User: The target is bacterial 8-oxo-dGTP diphosphatase.

Target sequence: MIRTVVGILARAEKVLVGQRPEGKPYSGYWEFPGGKIEPDETAIDALRRELQEELDITVISAQPWFEHTHTYPDKTVLLEMWRVTAFSGEPLGKENQLLRWVTLPEMLELRLLEGNWPIIKKIKTLFSQQED

Starting binder: RRLVSEDAFENLKRNIVQLLRYFFFIGEIDEADAEYFLKVLSKVFSRLSKEQYQELKRAFEEILEEFRRRRR

Here is the predicted structure of the unmutated complex.
């Protein structure tokens, strides 16, 4: 089973997504930042490492949000979703990826990486709480 | 008034179809989730041509019909 972390950065009803750079599988697709949890690494340490490497930010606080397991014919992937509730620095694409802060309607106009669908369903709970 | 580009519309259609198929196969989507998704889409409806709107509506209805036929 492959364990991964995903960081959800939300600001003013937008979330941060990045476009996969040239030379990678699914180049041009948009995804949430994150990556594999390495052996002997906690999920929060992986999140901090990945967001520093990808976005040049320092995570100040983050909370686990939910998990999603997806089974492909040849592997099982566990996605651990984290809400990044505070960070320092301004996100920039250190891996030569484009970044965008998008609302959910704007996100649906992008070419999205398929593994992000559980996150899209849950985004309702981030913003709809303000409707009450 | 700014209409969505052809590329953006194709992404929108693809994302909606794949999202619904994903949840349909896994059984994680219900009518409340579909209604929320449609509410989100209403933000772009005025930016669709009438042709684009009808095309999206047909694609959505086909998936909903398939989902209803396969409910336990």
């Amino acid at each position: 089973m492959i364990r991964t972390v995903v960081g959800i950065l939300a600001r003013a009803e937008k979330v941060l997504v990045g476009q996969r750079p040239e030379g990678k599988p699914y180049s041009g697709y948009w995804e949430f930042p994150g990556g594999k949890i390495e052996p002997d690494e906690t999920a929060i340490d992986a999140l901090r490492r990945e967001l520093q490497e990808e976005l040049d930010i320092t995570v100040i606080s983050a909370q686990p949000w939910f998990e999603h397991t997806h089974t492909y014919p040849d592997k099982t992937v566990l996605l651990e979703m984290w809400r990044v509730t505070a960070f320092s620095g301004e996100p920039l694409g250190k891996e030569n990826q484009l970044l965008r802060w998008v609302t959910l309607p704007e996100m649906l106009e992008l070419r999205l990486l398929e593994g992000n669908w559980p996150i899209i369903k849950k985004i309702k709970t981030l913003f709809s709480q303000q409707e009450d | 008034r700014r209409l969505v580009s052809e590329d953006a519309f194709e992404n929108l259609k693809r994302n909606i179809v794949q999202l619904l198929r994903y949840f349909f196969f896994i059984g994680e989507i219900d009518e409340a989730d579909a209604e929320y998704f449609l509410k989100v889409l209403s933000k772009v409806f005025s930016r669709l041509s009438k042709e684009q709107y009808q095309e999206l509506k047909r694609a959505f209805e086909e998936i909903l019909e398939e989902f209803r036929r396969r409910r336990r």

All structures and binding changes here are computational predictions, not observations.

What happens on changing the binder's phenylalanine 23 to leucine and tyrosine 36 to phenylalanine?

Advisor: This design is predicted to bind more tightly and becomes the best design so far. In helix 1, Leu23 still rests against target Lys121. In helix 2, Phe36 keeps target Leu104 and Lys124 and adds Leu108. Dropping the hydroxyl may suit these nonpolar leucines, though neither substitution is tested alone.

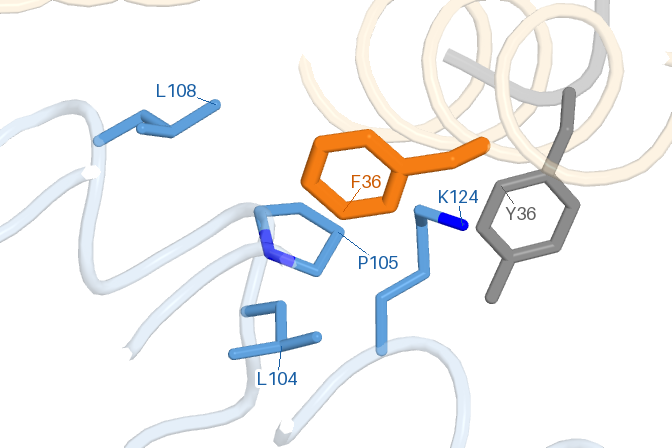
Tyrosine 36 to phenylalanine, old side chain gray and new orange, with target Leu104, Leu108 and Lys124 in blue. Here and below, any dashes link polar atoms that lie close in one sampled model; only those that persist from model to model count as bonds in the text.

User: Keeping both, what about alanine 8 to leucine and phenylalanine 36 to leucine?

Advisor: Much weaker binding is predicted. No reliable pose emerges, but leucine may cover target Leu104 and Leu108 less well than the aromatic ring.

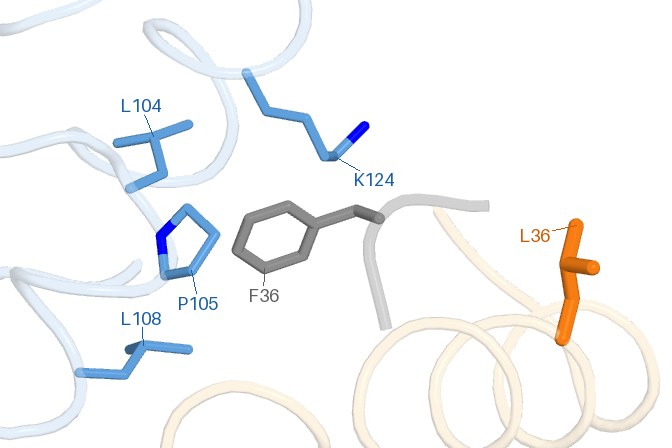
Phenylalanine 36 to leucine, overlaid on the earlier pose near target Leu104 and Leu108.

User: Asparagine 11 to threonine and glutamate 28 to methionine?

Advisor: The pair is predicted to destabilize the complex greatly. Beforehand, binder Asn11 hydrogen-bonds to target Glu109's backbone, which shorter, branched threonine may not reach. The new placement is too uncertain to tell.

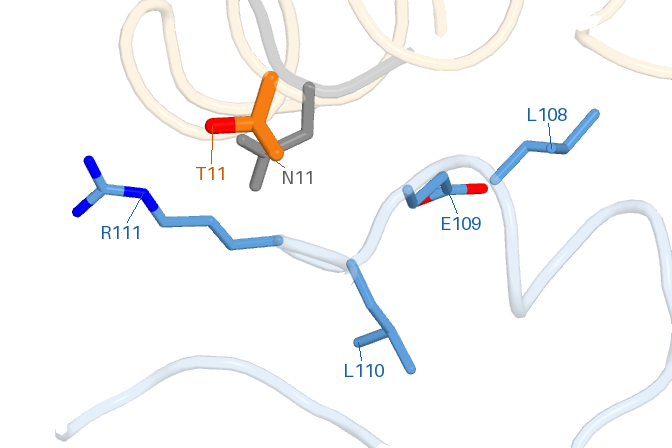
Asparagine 11 to threonine, overlaid on the earlier pose near target Glu109 and Arg111.

User: Leucine 12 to valine and lysine 57 to arginine?

Advisor: This design is predicted to bind far more weakly. In helix 1, Val12 keeps the backbone hydrogen bond to target Leu108 but packs against Glu109 instead, suggesting valine is too short for the hydrophobic contact. Binder position 57, in helix 3, stays off the interface.

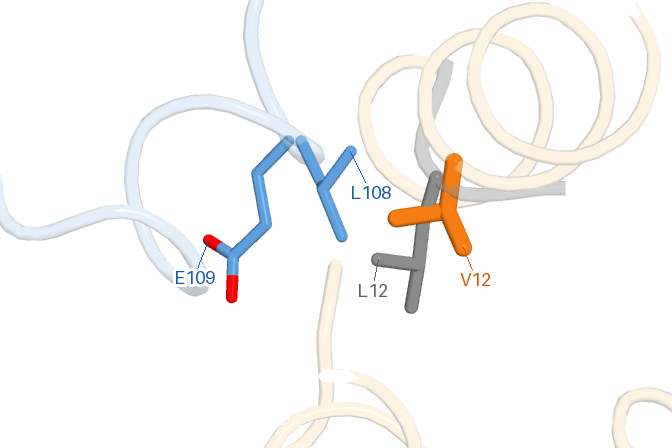
Leucine 12 to valine, beside target Leu108 and Glu109.

User: Arginine 14 to methionine, aspartate 30 to glutamate and phenylalanine 36 to methionine?

Advisor: Together they are predicted to destabilize the complex. Met14 removes a like charge near target Arg111, and Glu30 gains a salt bridge to target Lys121. However, Met36 loses target Leu108, which may outweigh both apparent benefits.

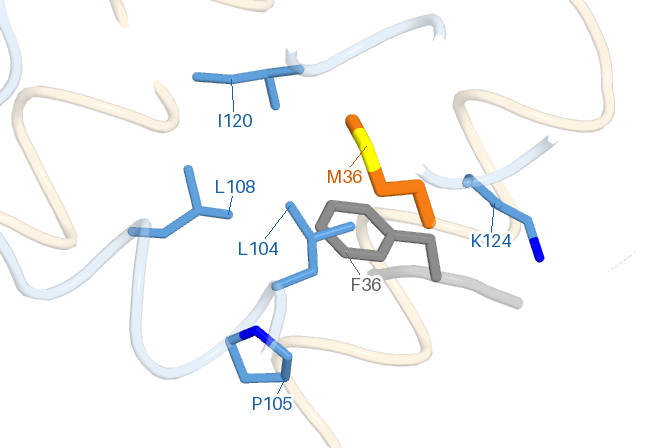
Phenylalanine 36 to methionine, with target Leu104, Leu108 and Lys124.

User: Leucine 23 to arginine and alanine 32 to glutamate?

Advisor: Predicted binding is much weaker, with no dependable pose. Binder Leu23 lies against target Lys121, so arginine there could bring charge repulsion.

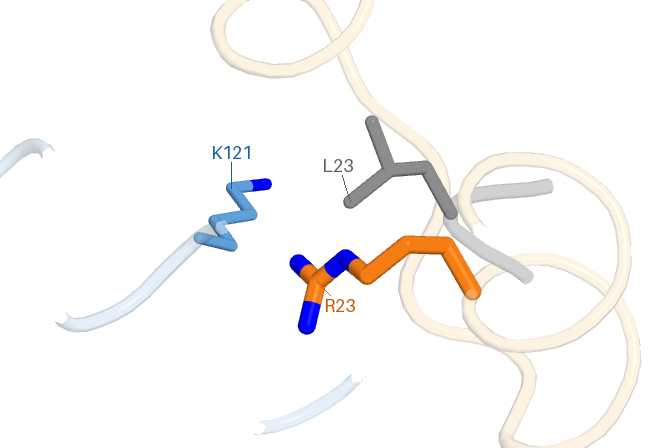
Leucine 23 to arginine, beside target Lys121.

User: Leucine 12 to phenylalanine and asparagine 15 to leucine?

Advisor: These are predicted to destabilize the complex severely, leaving the binder's placement unresolved. Leucine cannot reproduce Asn15's side-chain hydrogen bonds to the target backbone at Leu108 and Leu110, and Phe12 may crowd the same stretch.

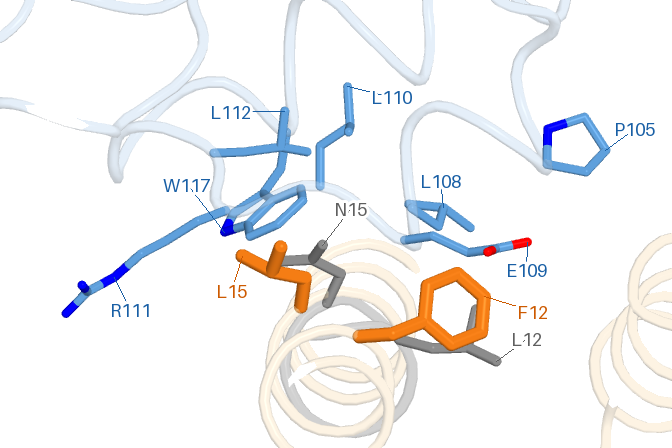
Leucine 12 to phenylalanine and asparagine 15 to leucine, overlaid on the earlier pose near target Leu108, Leu110 and Trp117.

User: Asparagine 11 to serine and leucine 23 to tyrosine?

Advisor: The design is predicted to bind more weakly. Ser11 touches only target Leu110, losing the hydrogen bond to Glu109, while Tyr23 still meets target Lys121. The missing amide seems the likelier cause.

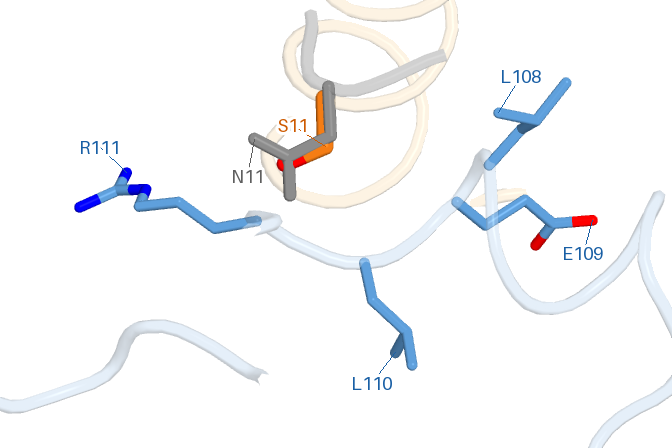
Asparagine 11 to serine, with target Glu109, Leu110 and Arg111.

User: Valine 4 to leucine and lysine 39 to arginine?

Advisor: The pair is predicted to stabilize the complex, and both carry forward. Binder loop position 4 still only grazes target Glu109, and position 39 in helix 2 has no lasting target contact either way, so the contacts don't explain the gain.

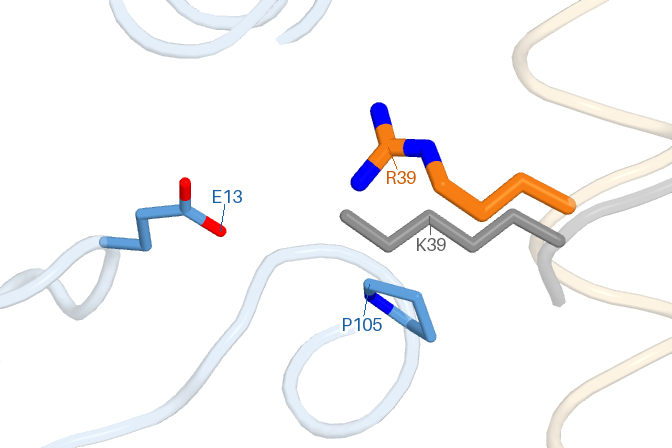
Lysine 39 to arginine, with target Glu13 and Pro105.

User: Leucine 12 to valine, isoleucine 16 to histidine and serine 49 to threonine?

Advisor: Binding is predicted to be far weaker than for the best design so far. Val12 loses both its packing and its backbone hydrogen bond with target Leu108, while polar His16 moves against that leucine, plausibly a poor exchange. Thr49 lies in a binder loop off the interface.

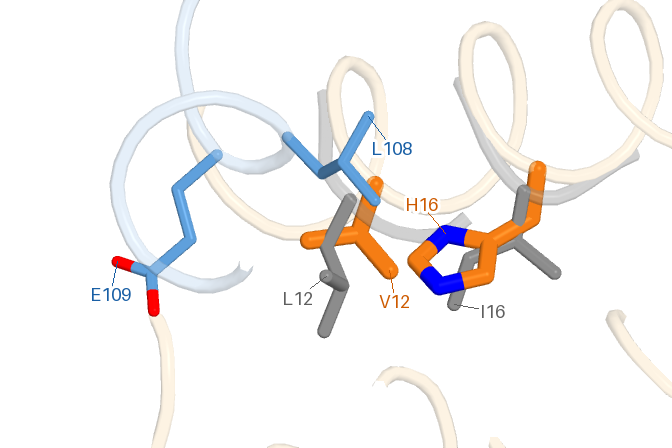
Leucine 12 to valine and isoleucine 16 to histidine, near target Leu108 and Glu109.

User: Phenylalanine 24 to methionine and lysine 43 to alanine?

Advisor: Strong destabilization of the complex is predicted, without a trustworthy pose. Alanine probably forfeits Lys43's contact with target Pro105. Phe24 has no steady target partner but might support the binder's fold.

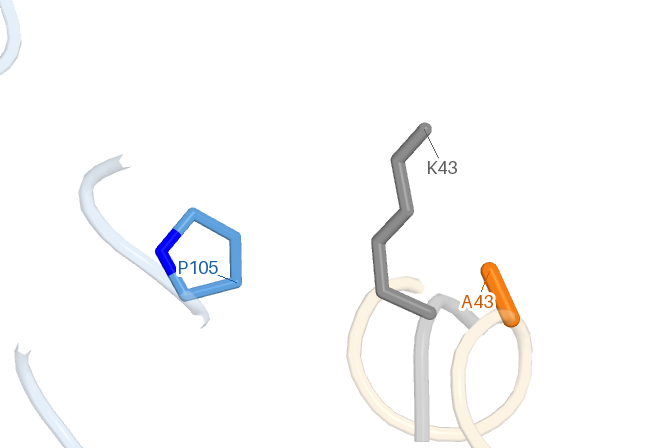
Lysine 43 to alanine, overlaid on the earlier pose beside target Pro105.

User: Leucine 12 to valine, isoleucine 16 to methionine and leucine 64 to glutamate?

Advisor: This design is predicted to bind much more weakly. Val12 again shifts its packing from target Leu108 to Glu109, and Met16, like isoleucine, only brushes Leu108. Glu64, off the interface in helix 3, might disturb the binder's own packing.

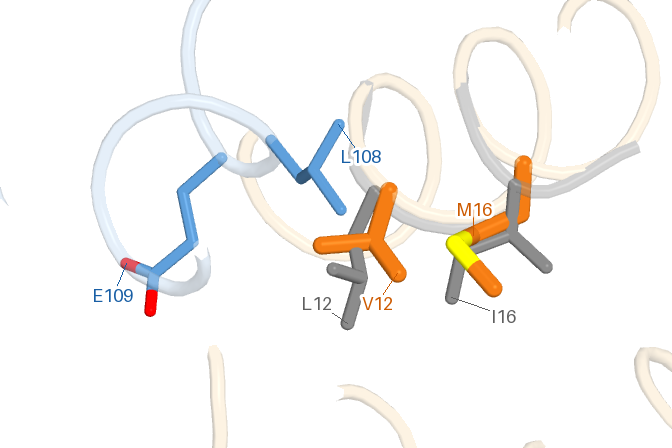
Leucine 12 to valine and isoleucine 16 to methionine, near target Leu108 and Glu109.

User: Glutamine 18 to glutamate, alanine 32 to serine and serine 42 to arginine?

Advisor: Tighter binding is predicted, making this the best design so far. In helix 1, Glu18 lies against target Trp117 as glutamine does. In helix 2, Ser32 still skims target Lys124, and Arg42 finds no steady partner. A negative charge may suit this lysine- and arginine-bearing site, but the contacts show no clear cause.

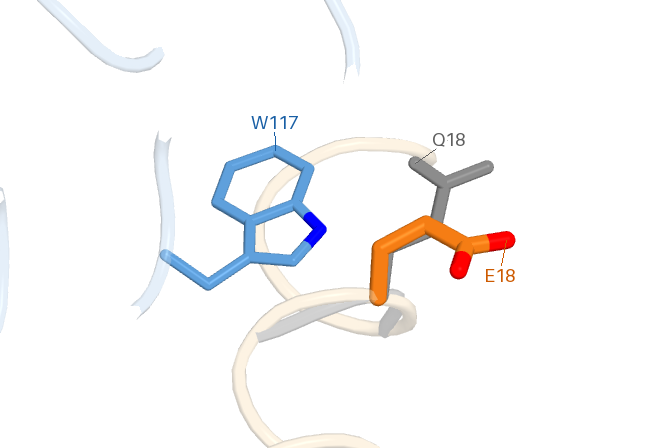
Glutamine 18 to glutamate, beside target Trp117.

User: From there, isoleucine 16 to histidine, valine 40 to leucine and phenylalanine 67 to tyrosine?

Advisor: They are predicted to destabilize the complex substantially. In helix 2, Leu40 adds target Leu104 to its Pro105 and Leu108 contacts, His16 presses on target Leu108, and Tyr67 stays off the interface. Extra contact need not help if it crowds the patch or buries a polar ring.

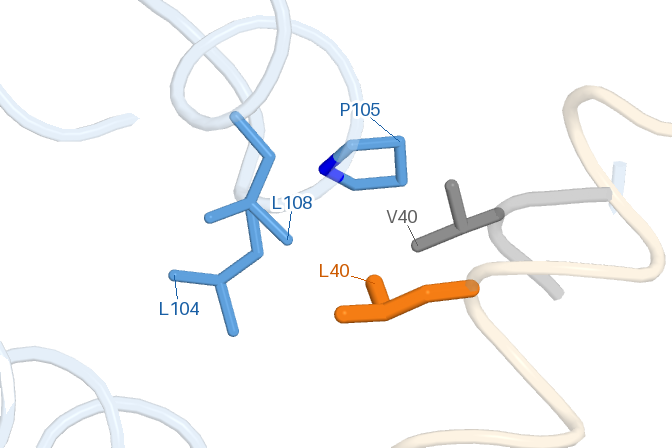
Valine 40 to leucine, with target Leu104, Pro105 and Leu108.

User: Glutamate 28 to threonine, aspartate 33 to glutamine and phenylalanine 36 to glutamine?

Advisor: The prediction is far weaker binding. Neutral Gln33 loses the salt bridges to target Lys121 and Lys124, and polar Gln36 leaves target Leu104, Leu108 and Lys124. Thr28 hydrogen-bonds to target Lys121, apparently too little to compensate.

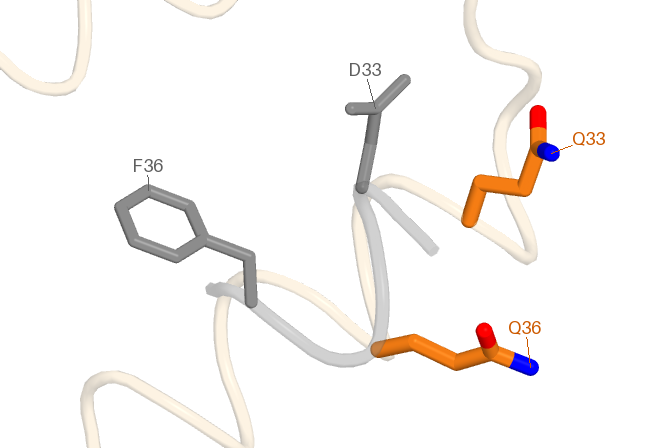
Aspartate 33 to glutamine and phenylalanine 36 to glutamine, with the old binder overlaid on the new pose and no target residue near enough to draw.

User: Isoleucine 16 to histidine and serine 46 to alanine?

Advisor: This design is predicted to bind much more weakly. Binder position 46 has no steady target contact, so suspicion falls on His16, whose polar ring settles against target Leu108, perhaps shedding water without gaining a hydrogen bond.

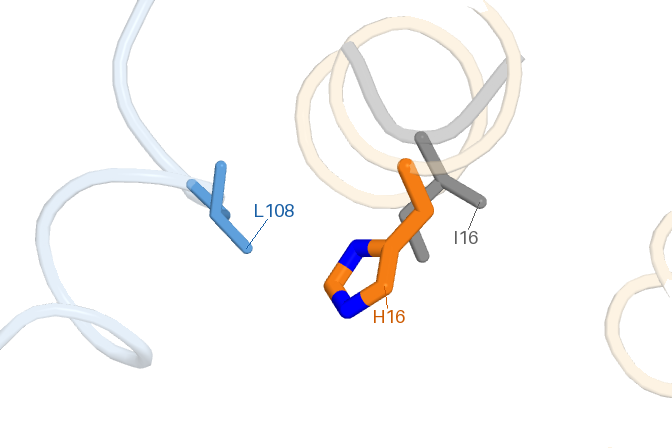
Isoleucine 16 to histidine, beside target Leu108.

User: Arginine 2 to proline and leucine 12 to valine?

Advisor: A large destabilization of the complex is predicted. Binder position 2 lies in a loop off the interface, while Val12 again trades packing on target Leu108 for Glu109. The recurrence suggests leucine's reach matters.

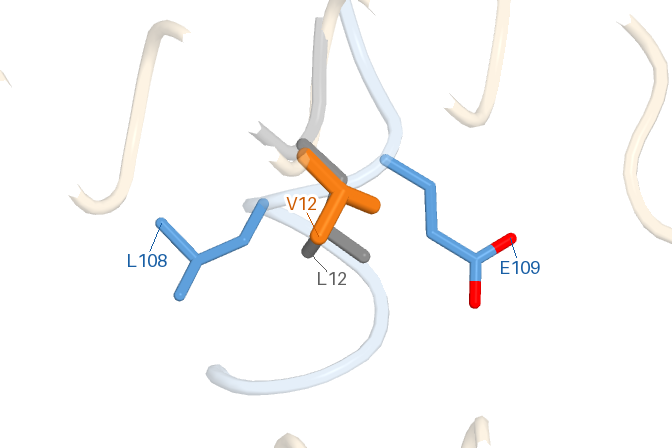
Leucine 12 to valine, with target Leu108 and Glu109.

User: Leucine 4 to asparagine and asparagine 11 to aspartate?

Advisor: Predicted binding weakens sharply. Asp11 gains a salt bridge with target Arg111 but cannot donate the hydrogen bond to Glu109's backbone. Binder Leu12 also loses its backbone bond to target Leu108, and Asn4 no longer grazes target Glu109. Those hydrogen bonds seem worth more than the charge pair.

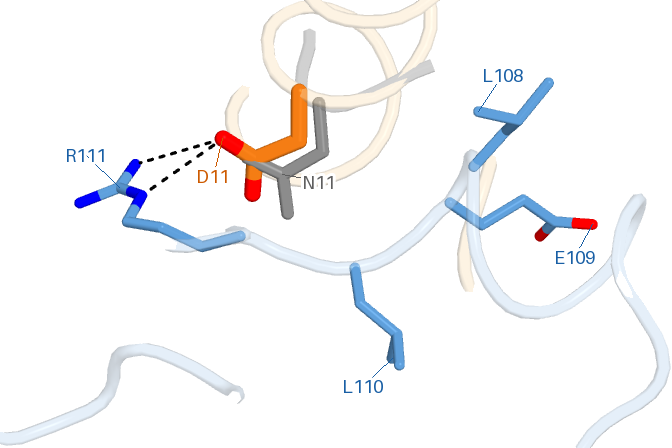
Asparagine 11 to aspartate, with target Leu108, Glu109 and Arg111.

User: Isoleucine 16 to histidine and glutamate 28 to glycine?

Advisor: The pair is predicted to destabilize the complex greatly. His16 again meets target Leu108, and Gly28 loses the loop's backbone hydrogen bond to target Lys121, although binder Ile26 and Asp30 now engage that lysine. Both histidine's polarity and a looser loop could contribute.

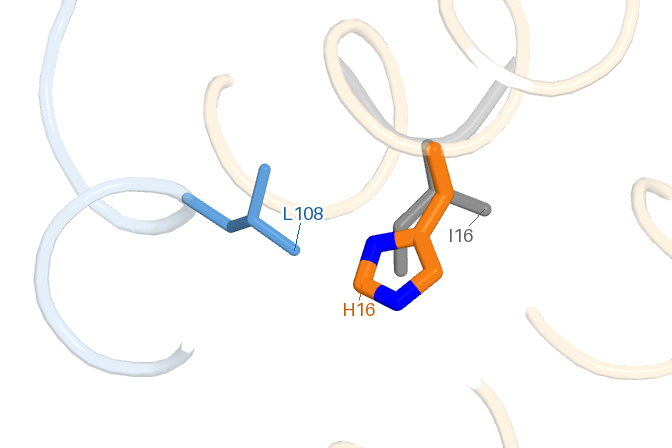
Isoleucine 16 to histidine, next to target Leu108.

User: Which design is best overall?

Advisor: It combines valine 4 to leucine, glutamine 18 to glutamate, phenylalanine 23 to leucine, alanine 32 to serine, tyrosine 36 to phenylalanine, lysine 39 to arginine and serine 42 to arginine. It is predicted to bind far more tightly than the starting binder, with a confidently modelled interface.

Final binder: RRLLSEDAFENLKRNIVELLRYLFFIGEIDESDAEFFLRVLRKVFSRLSKEQYQELKRAFEEILEEFRRRRR

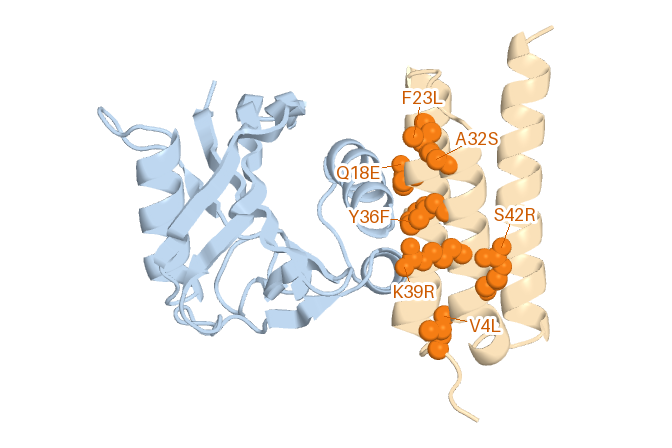
The final complex, target pale blue and binder pale orange, with substituted side chains as orange spheres.

User: What does this target want from a binder?

Advisor: The predictions favor asparagines at binder positions 11 and 15, hydrogen-bonding to the target backbone from Leu108 to Leu110. They favor hydrophobic cover for target Leu104, Pro105 and Leu108, supplied by binder Leu12, Phe36 and Val40. Binder Glu18, Leu19 and Tyr22 lie against target Trp117. Complementary charges pair binder Asp33 with target Lys121 and Lys124, and binder Arg47 with target Glu109.

Because the substitutions come in groups, individual effects are inferred. On the binder, the predictions argue against replacing either asparagine, valine or phenylalanine at 12, histidine at 16, a positive charge at 23, and losing the acid at 33 or the aromatic ring at 36.